# Fitting a minibinder to a TadE-like protein

A phenylalanine stands on a strand at one end of this binding site, beside a long, largely hydrophobic helical surface. It belongs to our target, a TadE-like domain-containing protein from Acetobacteraceae.

Target sequence: MVRRLRSLLPRLGNRGAYALEFALLTPVFLTLVTMTMEIAWQLAIGAGLDHGTRVAARWASTGQSAPSGLSNSQYVARVIAQSSGMPIVATNLTVVTEAFSSISTLNGSGTAGLGNAGQIVRYRITYQSNALTPVGRSLVPNGLFRHTTSVVTRNEPYAIR

Starting minibinder, 76 residues: DDGNHIYFVLKAKVGDEIVFKFVAYVNLGNPEDLKKFLEEAKEATEEFLEKAKEHGFSEELIEELEDFIDFLDFLL

Predicted starting complex, target first:
């Protein structure tokens, strides 16, 4: 932002000098407003992602499987997008799920998938979010903000269900 | 997991005097940073408003700054 608020400064008298000062400060204020909107938007996307992930984890914890023609990770991504309350695009989601027999093994790698009854499942979700504003597009590579979230839940016992 | 981390500095001067300064760091993986960011933006805007009044800036700019402060209060 050090660039150039300089322009040819003129001959405008008192009102001109005042208007010129306003003109030089307006881009700064607009940048603040735009940046505030972008950051608030991206944090709302992140909250929606976290909420959607918890909904998807709850769905999966009941032992349900994806409809025919979809992988489990594709359907989890769809549930996340649909339940987030935000315009999250399912195809921009990366869904990794790992199952564990006990909490003590969470520091390592688990078994891919949605796990069996009673197992612990870790959901790791990454989302690439388009910047809302031109200022936001300049803040991140390719205009894409990266959001990550992780949820750990235990599957329901199938003996009851 | 680390979210995307955003750091930025925004300054403006009238003559040699800084009339607006905003420094922020945001972790997009931490939703609690929204409130902190909005509080910092409000403080920066309030200081800018004070300087705008001191320098006799237009009532239109002053109203816009006051409206933005009200908007931040609504979000907070």
């Amino acid at each position: 932002m050090v660039r150039r608020l300089r322009s040819l400064l003129p001959r405008l008298g008192n009102r001109g000098a005042y208007a010129l000062e306003f003109a030089l400060l307006t881009p700064v204020f607009l940048t603040l407003v735009t940046m505030t909107m972008e950051i608030a938007w991206q944090l709302a996307i992140g909250a929606g992602l976290d909420h959607g992930t918890r909904v998807a984890a709850r769905w999966a914890s009941t032992g349900q499987s994806a409809p025919s023609g979809l992988s489990n990770s594709q359907y989890v991504a769809r549930v996340i997008a649909q339940s987030s309350g935000m315009p999250i695009v399912a195809t921009n989601l990366t869904v990794v799920t790992e199952a564990f027999s006990s909490i003590s093994t969470l520091n390592g790698s688990g078994t891919a998938g949605l796990g069996n009854a009673g197992q612990i499942v870790r959901y790791r979700i990454t989302y690439q979010s388009n910047a809302l504003t031109p200022v936001g597009r300049s803040l991140v590579p390719n205009g894409l903000f990266r959001h990550t979230t992780s949820v750990v839940t235990r599957n329901e016992p199938y003996a009851i269900r | 997991d680390d979210g995307n981390h955003i750091y930025f500095v925004l300054k403006a001067k009238v003559g040699d005097e800084i009339v607006f300064k905003f420094v922020a760091y945001v972790n997009l993986g931490n939703p609690e940073d929204l409130k902190k960011f909005l509080e910092e933006a409000k403080e920066a805007t309030e200081e800018f408003l004070e300087k705008a009044k001191e320098h006799g800036f237009s009532e239109e700019l002053i109203e816009e700054l006051e409206d933005f402060i009200d908007f931040l209060d609504f979000l907070l």

The binder lays two strands and two helices against the site. Each design mutates the incumbent, the best design so far, and is compared with it. All structures and binding outcomes here are computed predictions, not measurements.

## The binder's helices

A change is made to the binder: Leu34Phe. The predicted outcome for binding is an improvement. In the first helix, Leu34 rests against target Ala40 and Leu43; phenylalanine keeps both and also reaches Ile39. The larger ring plausibly covers more of this nonpolar patch, and the design becomes the incumbent.

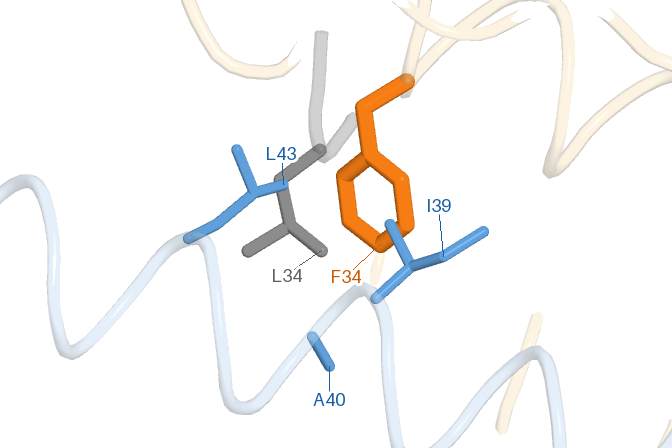
Leu34Phe beside target Ile39, Ala40 and Leu43, with the old side chain gray, the new one orange and target residues blue. Here and below, any dashes link polar atoms that lie close in one sampled model; the text goes by what most predictions agree on, which may be fewer bonds.

When Phe68Leu is introduced into the incumbent, predicted binding holds steady. From the second helix, Phe68 spans target Phe29, Leu32 and Val33, whereas leucine retains only Phe29. Neighboring contacts rearrange, with binder Phe34 replacing Phe37 against target Thr36, which may offset the loss. Phe68 stays.

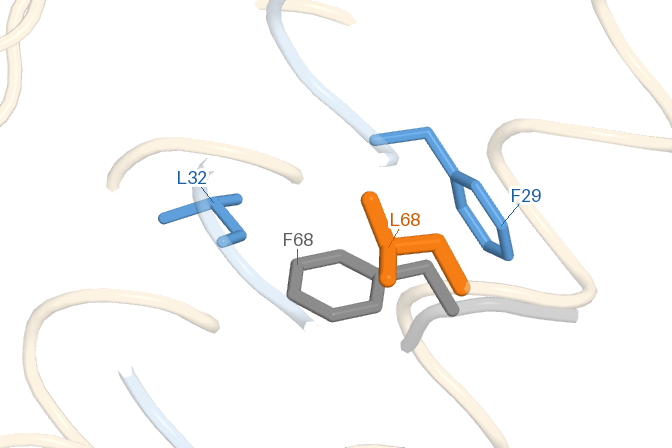
Phe68Leu with target Phe29 and Leu32, the old binder overlaid on the new pose.

Introduced into this binder, Glu54Asp has essentially no effect on predicted binding. The mutation shortens an acidic side chain in the first helix, and neither version makes lasting contact with the target. It is not kept.

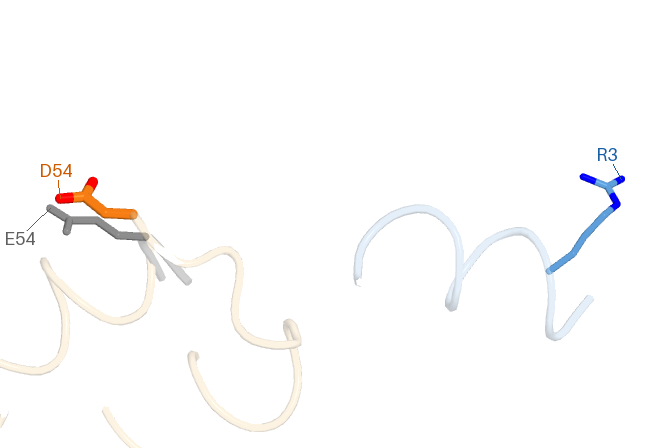
Glu54Asp with target Arg3.

His55Tyr: predicted binding is about level with the incumbent. Binder His55 only grazes target Tyr18, and tyrosine finds no stable partner, so little is lost or gained. Histidine remains.

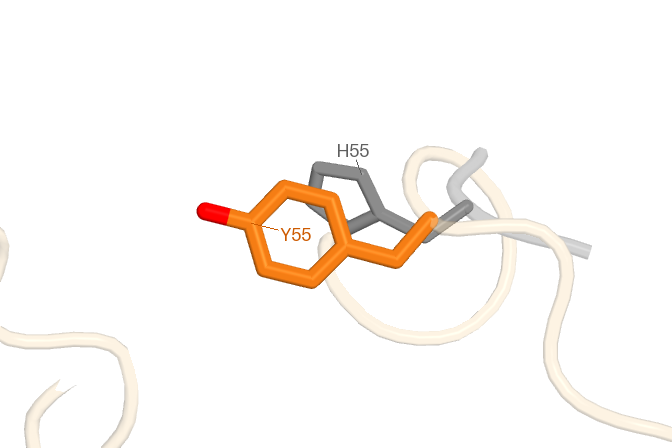
His55Tyr, the old binder overlaid on the new pose, with no target residue near enough to draw.

## The strands and the loop beside the target's phenylalanine

For predicted binding, Phe22Met + Leu28Arg is very harmful. Binder Phe22, in the second strand, lies against target Leu32, while Leu28, in the following loop, touches target Gln42, Leu43 and Phe145. The variant cannot be placed reliably, so its contacts are unknown. Putting a charge into a mostly nonpolar niche is a likely cost, but losing the ring may matter too. Both mutations are dropped.

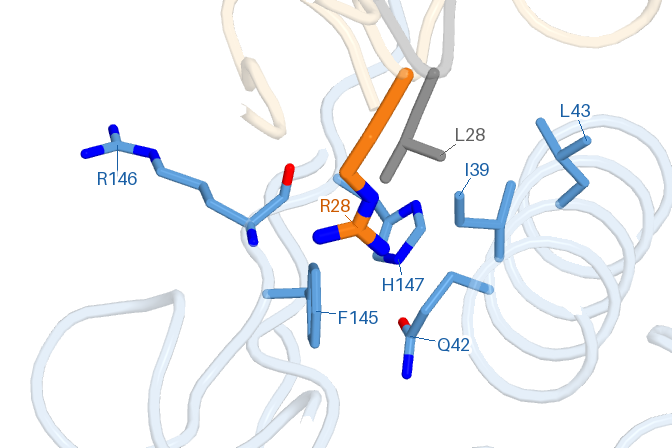
Leu28Arg near target Ile39, Gln42, Leu43 and Phe145, the variant overlaid on the earlier design's pose.

The binder next receives Leu10Arg + His55Ile. The predicted outcome is a steep decline, again without a trustworthy binding position. Leu10, in the first strand, sits among target Val28, Thr31 and Leu32, none of which can balance an arginine's charge. Since His55 hardly meets the target, arginine is the stronger suspect, though the pair does not prove it. Neither is kept.

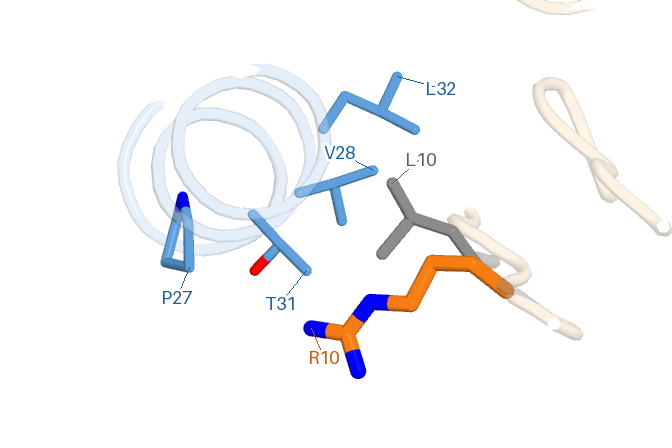
Leu10Arg with target Pro27, Val28, Thr31 and Leu32.

When Leu28Val + Phe68Tyr enters the incumbent, predicted binding improves greatly. Binder Val28 keeps target Gln42 and Phe145 but releases Leu43, which binder Pro31 now touches; binder Ile6 also gains target Ile39. Tyr68 preserves the ring's contacts with target Phe29, Leu32 and Val33 and adds a hydrogen bond to Thr36.

Tyrosine suits a hydrophobic surface interrupted by a hydroxyl group, and the smaller valine may let the loop settle closer. We cannot divide the credit, and both mutations pass into the new incumbent.

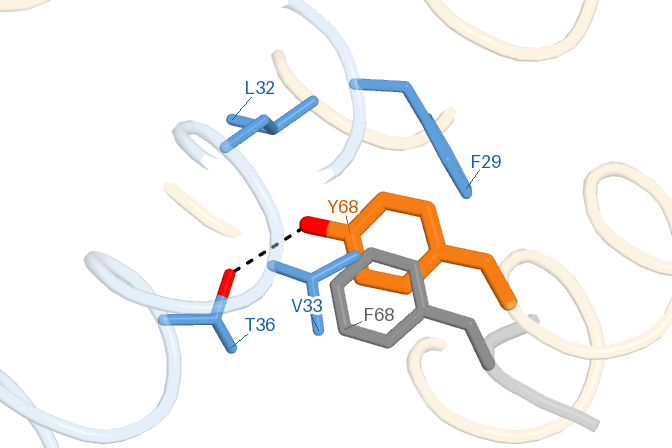
Phe68Tyr with target Phe29, Leu32, Val33 and Thr36.

In this binder, Leu10Ala impairs predicted binding. Leucine bridges target Val28, Thr31 and Leu32, while alanine merely brushes Val28. This single mutation suggests that the position needs enough nonpolar bulk to reach the helix. Leu10 stays.

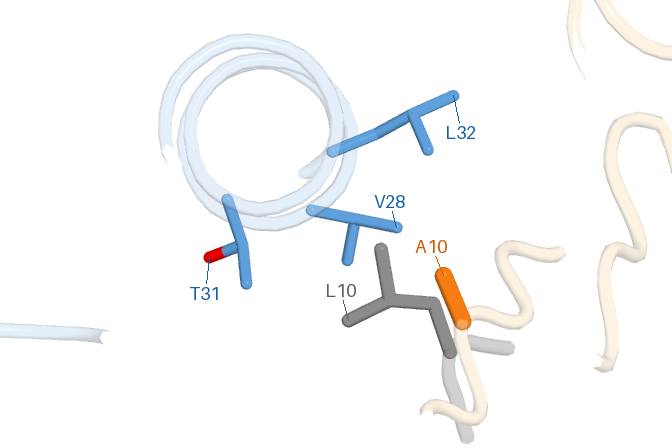
Leu10Ala with target Val28, Thr31 and Leu32.

Ile6Met + His55Ala: predicted binding deteriorates. In the first strand, Ile6 touches target Ile39, and methionine extends to Met35, Leu139 and Phe145 as well. Ala55 trades a faint contact with target Tyr18 for one with Arg6. Elsewhere, binder Ser58 gains hydrogen bonds to target Glu21 and Val14 meets target Leu24, while Ala12 loses target Val28.

These contacts do not explain the decline. Isoleucine favors strands and methionine is more flexible, which may contribute, but either mutation could be responsible. The pair is discarded.

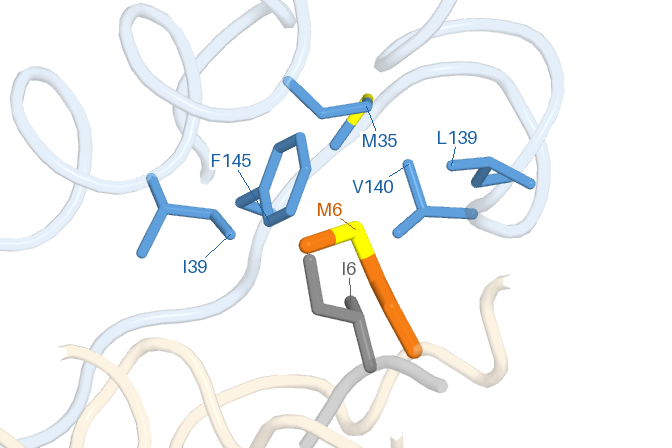
Ile6Met with target Met35, Ile39, Leu139, Val140 and Phe145.

## The amino terminus and the far edge

For predicted binding, Asp1Ala + Lys13Met is beneficial. Binder Asp1 hydrogen-bonds to target Thr149, but also lies near the like charge of target Asp50. Ala1 instead nestles against target Gly46 and forms a backbone hydrogen bond to Asp50. In the first strand, Lys13 skims target Leu25 and Met13 has no steady partner, while binder Ile6 picks up target Met35.

Relief of charge repulsion is the natural inference, although neither mutation is tested alone. Both are carried into the new incumbent.

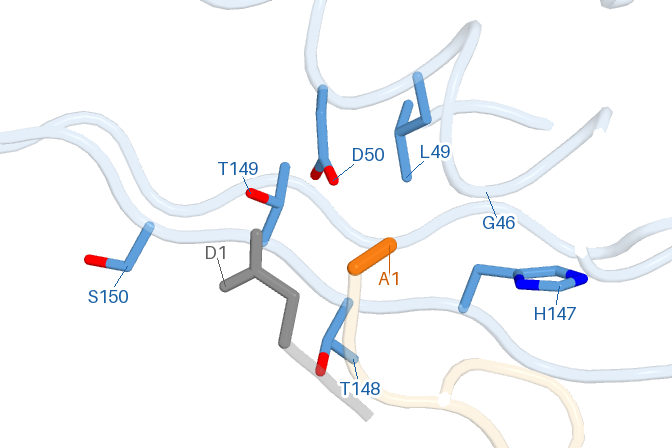
Asp1Ala with target Gly46, Asp50, Thr148 and Thr149.

Two changes are made to the binder: Ala1Ser + His55Tyr. The predicted outcome is a decline. Serine retains alanine's contacts with target Gly46 and Asp50. In this incumbent, His55 makes a backbone hydrogen bond to target Tyr18, and Tyr55 loses it. Binder Phe57 also leaves Tyr18, while Asn4 gains target Val140. The losses gather at Tyr18, but this pair cannot establish them as the cause. The incumbent stands.

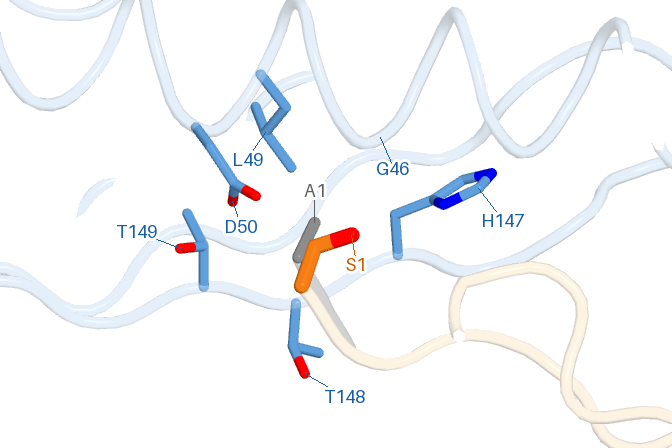
Ala1Ser with target Gly46, Leu49, Asp50 and Thr149.

When Glu54Asp is introduced into the present incumbent, predicted binding again holds steady. Neither acid engages the target consistently, so side-chain length seems unimportant here. Glu54 is retained.

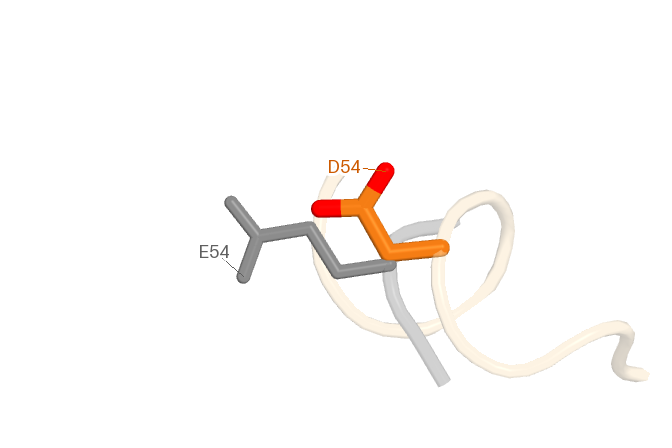
Glu54Asp, with no target residue within drawing range.

Introduced on its own, His55Tyr leaves predicted binding about the same. The backbone hydrogen bond to target Tyr18 gives way to side-chain packing against that residue. His55 stays, and suspicion for the decline with Ala1Ser + His55Tyr shifts toward serine.

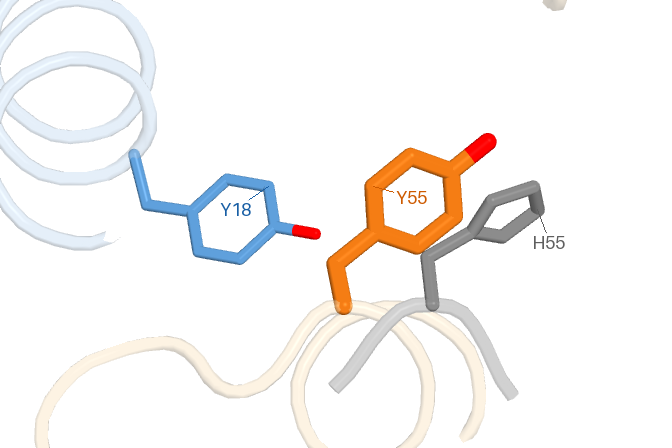
His55Tyr with target Tyr18.

## The hydrophobic face of the strands and its margins

Leu10Ala + Glu54Asp: predicted binding falls far below the incumbent. Alanine again gives up target Thr31 and Leu32 and scarcely reaches Val28. Asp54, like glutamate, has no regular partner, and binder Phe57 loses target Tyr18. The single mutations point to Leu10Ala as the main cause, though they do not explain why this drop is larger. Neither mutation is kept.

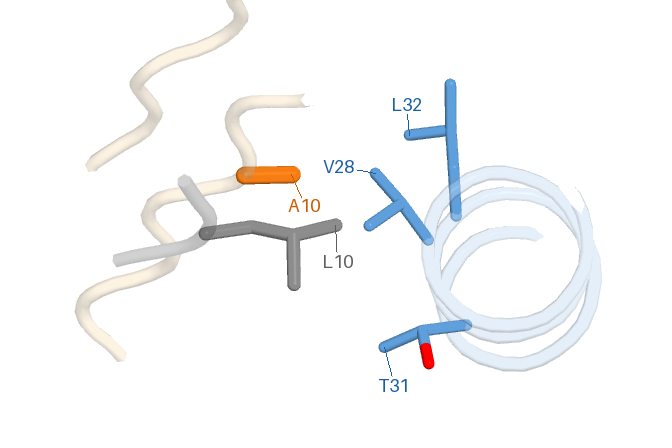
Leu10Ala with target Val28, Thr31 and Leu32.

For predicted binding, Phe20Trp + Val28Ser is severely harmful. Binder Phe20, in the second strand, contacts target Phe29 and Leu32, and binder Val28 contacts target Gln42 and Phe145. No dependable complex emerges for the variant. Tryptophan may crowd the helix, or serine may leave Phe145 without a nonpolar partner. The causes cannot be separated, and the pair is dropped.

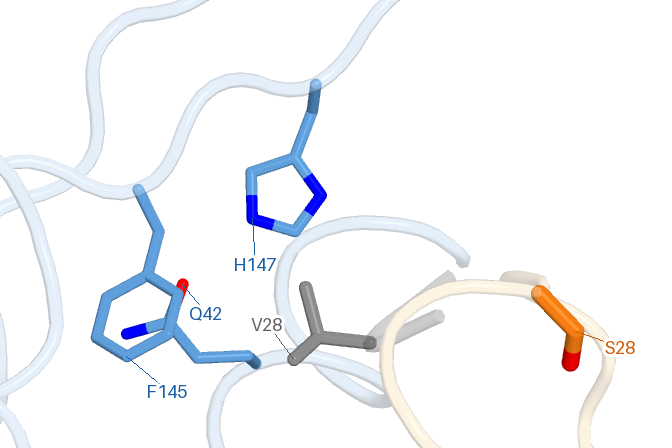
Val28Ser near target Gln42, Phe145 and His147, the variant overlaid on the earlier design's pose.

The binder is given Val14Leu + His55Tyr. The predicted outcome is essentially no change. In the first strand, Val14 touches target Glu21, a contact leucine does not sustain. Tyr55 and binder Phe57 both lose hold of target Tyr18. These peripheral contacts appear dispensable, and the incumbent remains.

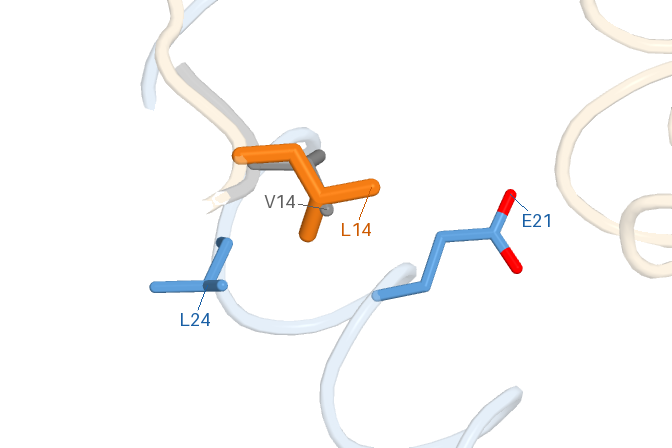
Val14Leu with target Glu21 and Leu24.

When Ala1Ser + Val14Leu is introduced, predicted binding declines. Ser1 again preserves the contacts with target Gly46 and Asp50, while Leu14 again lets go of target Glu21. Both serine designs fare worse, yet their other mutations are tolerated together, which implicates serine. Its hydroxyl may be costly to shield from water, though the contacts reveal no clear reason. Both mutations are set aside.

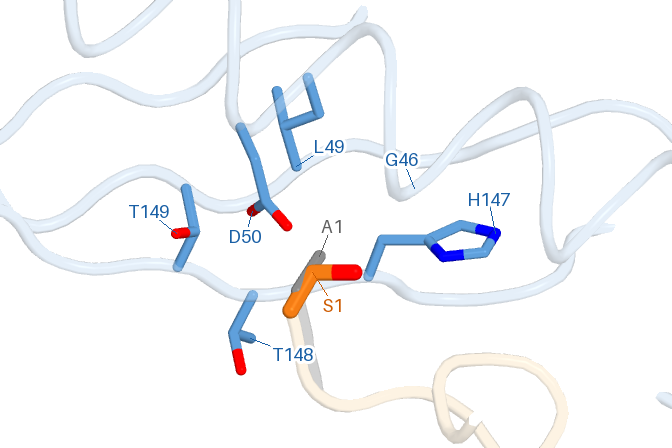
Ala1Ser with target Gly46, Leu49, Asp50 and Thr149.

Introduced into this binder, Val26Ile weakens predicted binding. Either residue, in the second strand, touches target Ile39. With isoleucine, however, binder Ile6 leaves target Met35 and Ile39 for Leu139, and binder Asn4 loses its backbone hydrogen bond with target Arg146. The extra carbon apparently displaces the neighboring strand from a snug fit. Val26 stays.

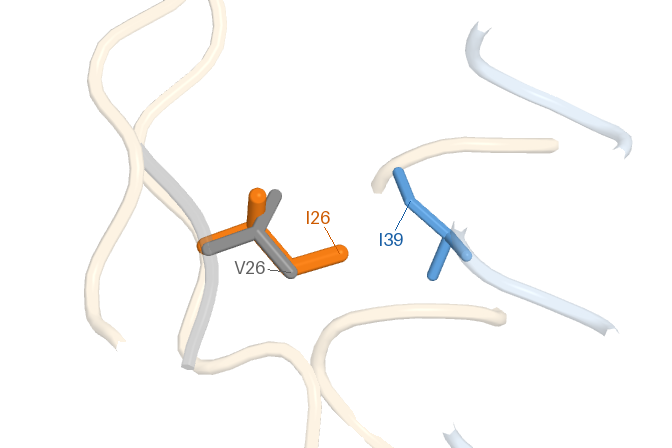
Val26Ile with target Ile39.

Phe20Leu: predicted binding holds level with the incumbent. The binder's ring meets target Phe29 and Leu32, whereas leucine only brushes target Val28. Those ring contacts seem unnecessary, perhaps because other binder residues cover the same surface. The mutation is not adopted.

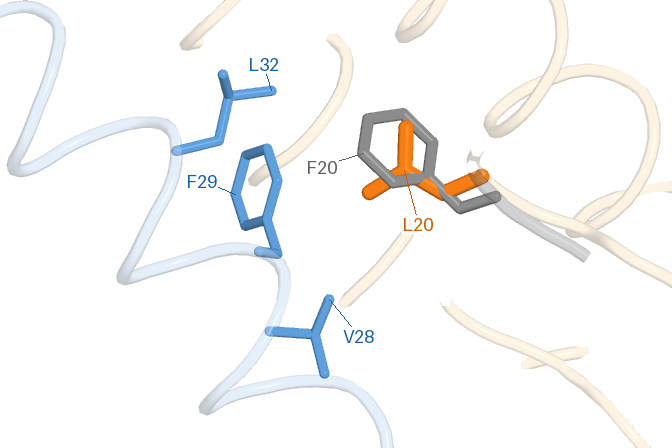
Phe20Leu with target Val28, Phe29 and Leu32.

## The whole interface

The best design is the incumbent formed at Asp1Ala + Lys13Met, which also carries Leu34Phe and Leu28Val + Phe68Tyr. It is predicted to bind far better than the starting binder, and its interface is modelled with confidence.

Final sequence: ADGNHIYFVLKAMVGDEIVFKFVAYVNVGNPEDFKKFLEEAKEATEEFLEKAKEHGFSEELIEELEDYIDFLDFLL

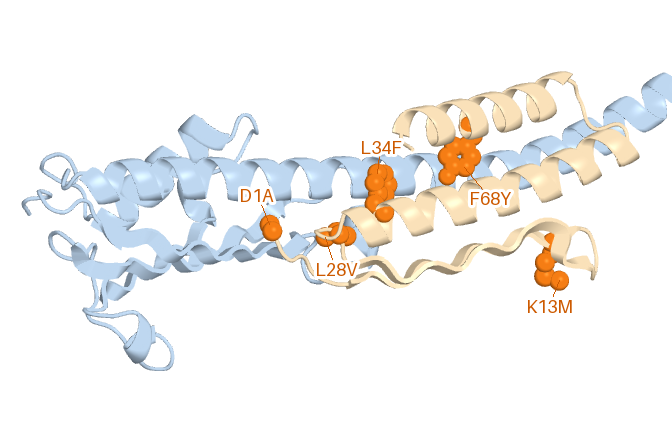
The final complex, with the target pale blue, the binder pale orange and side chains that differ from the start shown as orange spheres.

The predictions favor close nonpolar coverage of the target's helical face from Val28 to Leu43. The clearest preferences in the binder are leucine at position 10 against target Val28, Thr31 and Leu32, phenylalanine at 34 over target Ile39, Ala40 and Leu43, and a compact valine at 26 beside target Ile39. Valine at binder position 28, next to target Phe145, and tyrosine at 68, hydrogen-bonded to target Thr36, are favored as a pair.

At the strand end of the site, the favored arrangement keeps backbone hydrogen bonds from binder Asp2 and Asn4 to target Thr148 and Arg146, with Ile6 against target Met35 and Ile39. A small nonpolar first residue appears to suit the space beside target Gly46 and Asp50. Binder positions 14, 20, 54 and 55 tolerate some substitutions without a predicted gain.

The predictions argue against shrinking binder Leu10 or enlarging Val26. Less firmly, because the evidence comes from paired mutations, they disfavor arginine at binder position 10, arginine or serine at 28, and aspartate or serine at 1. Above all, they favor side chains that fit without disturbing their neighbors, since additional contacts alone do not ensure better predicted binding.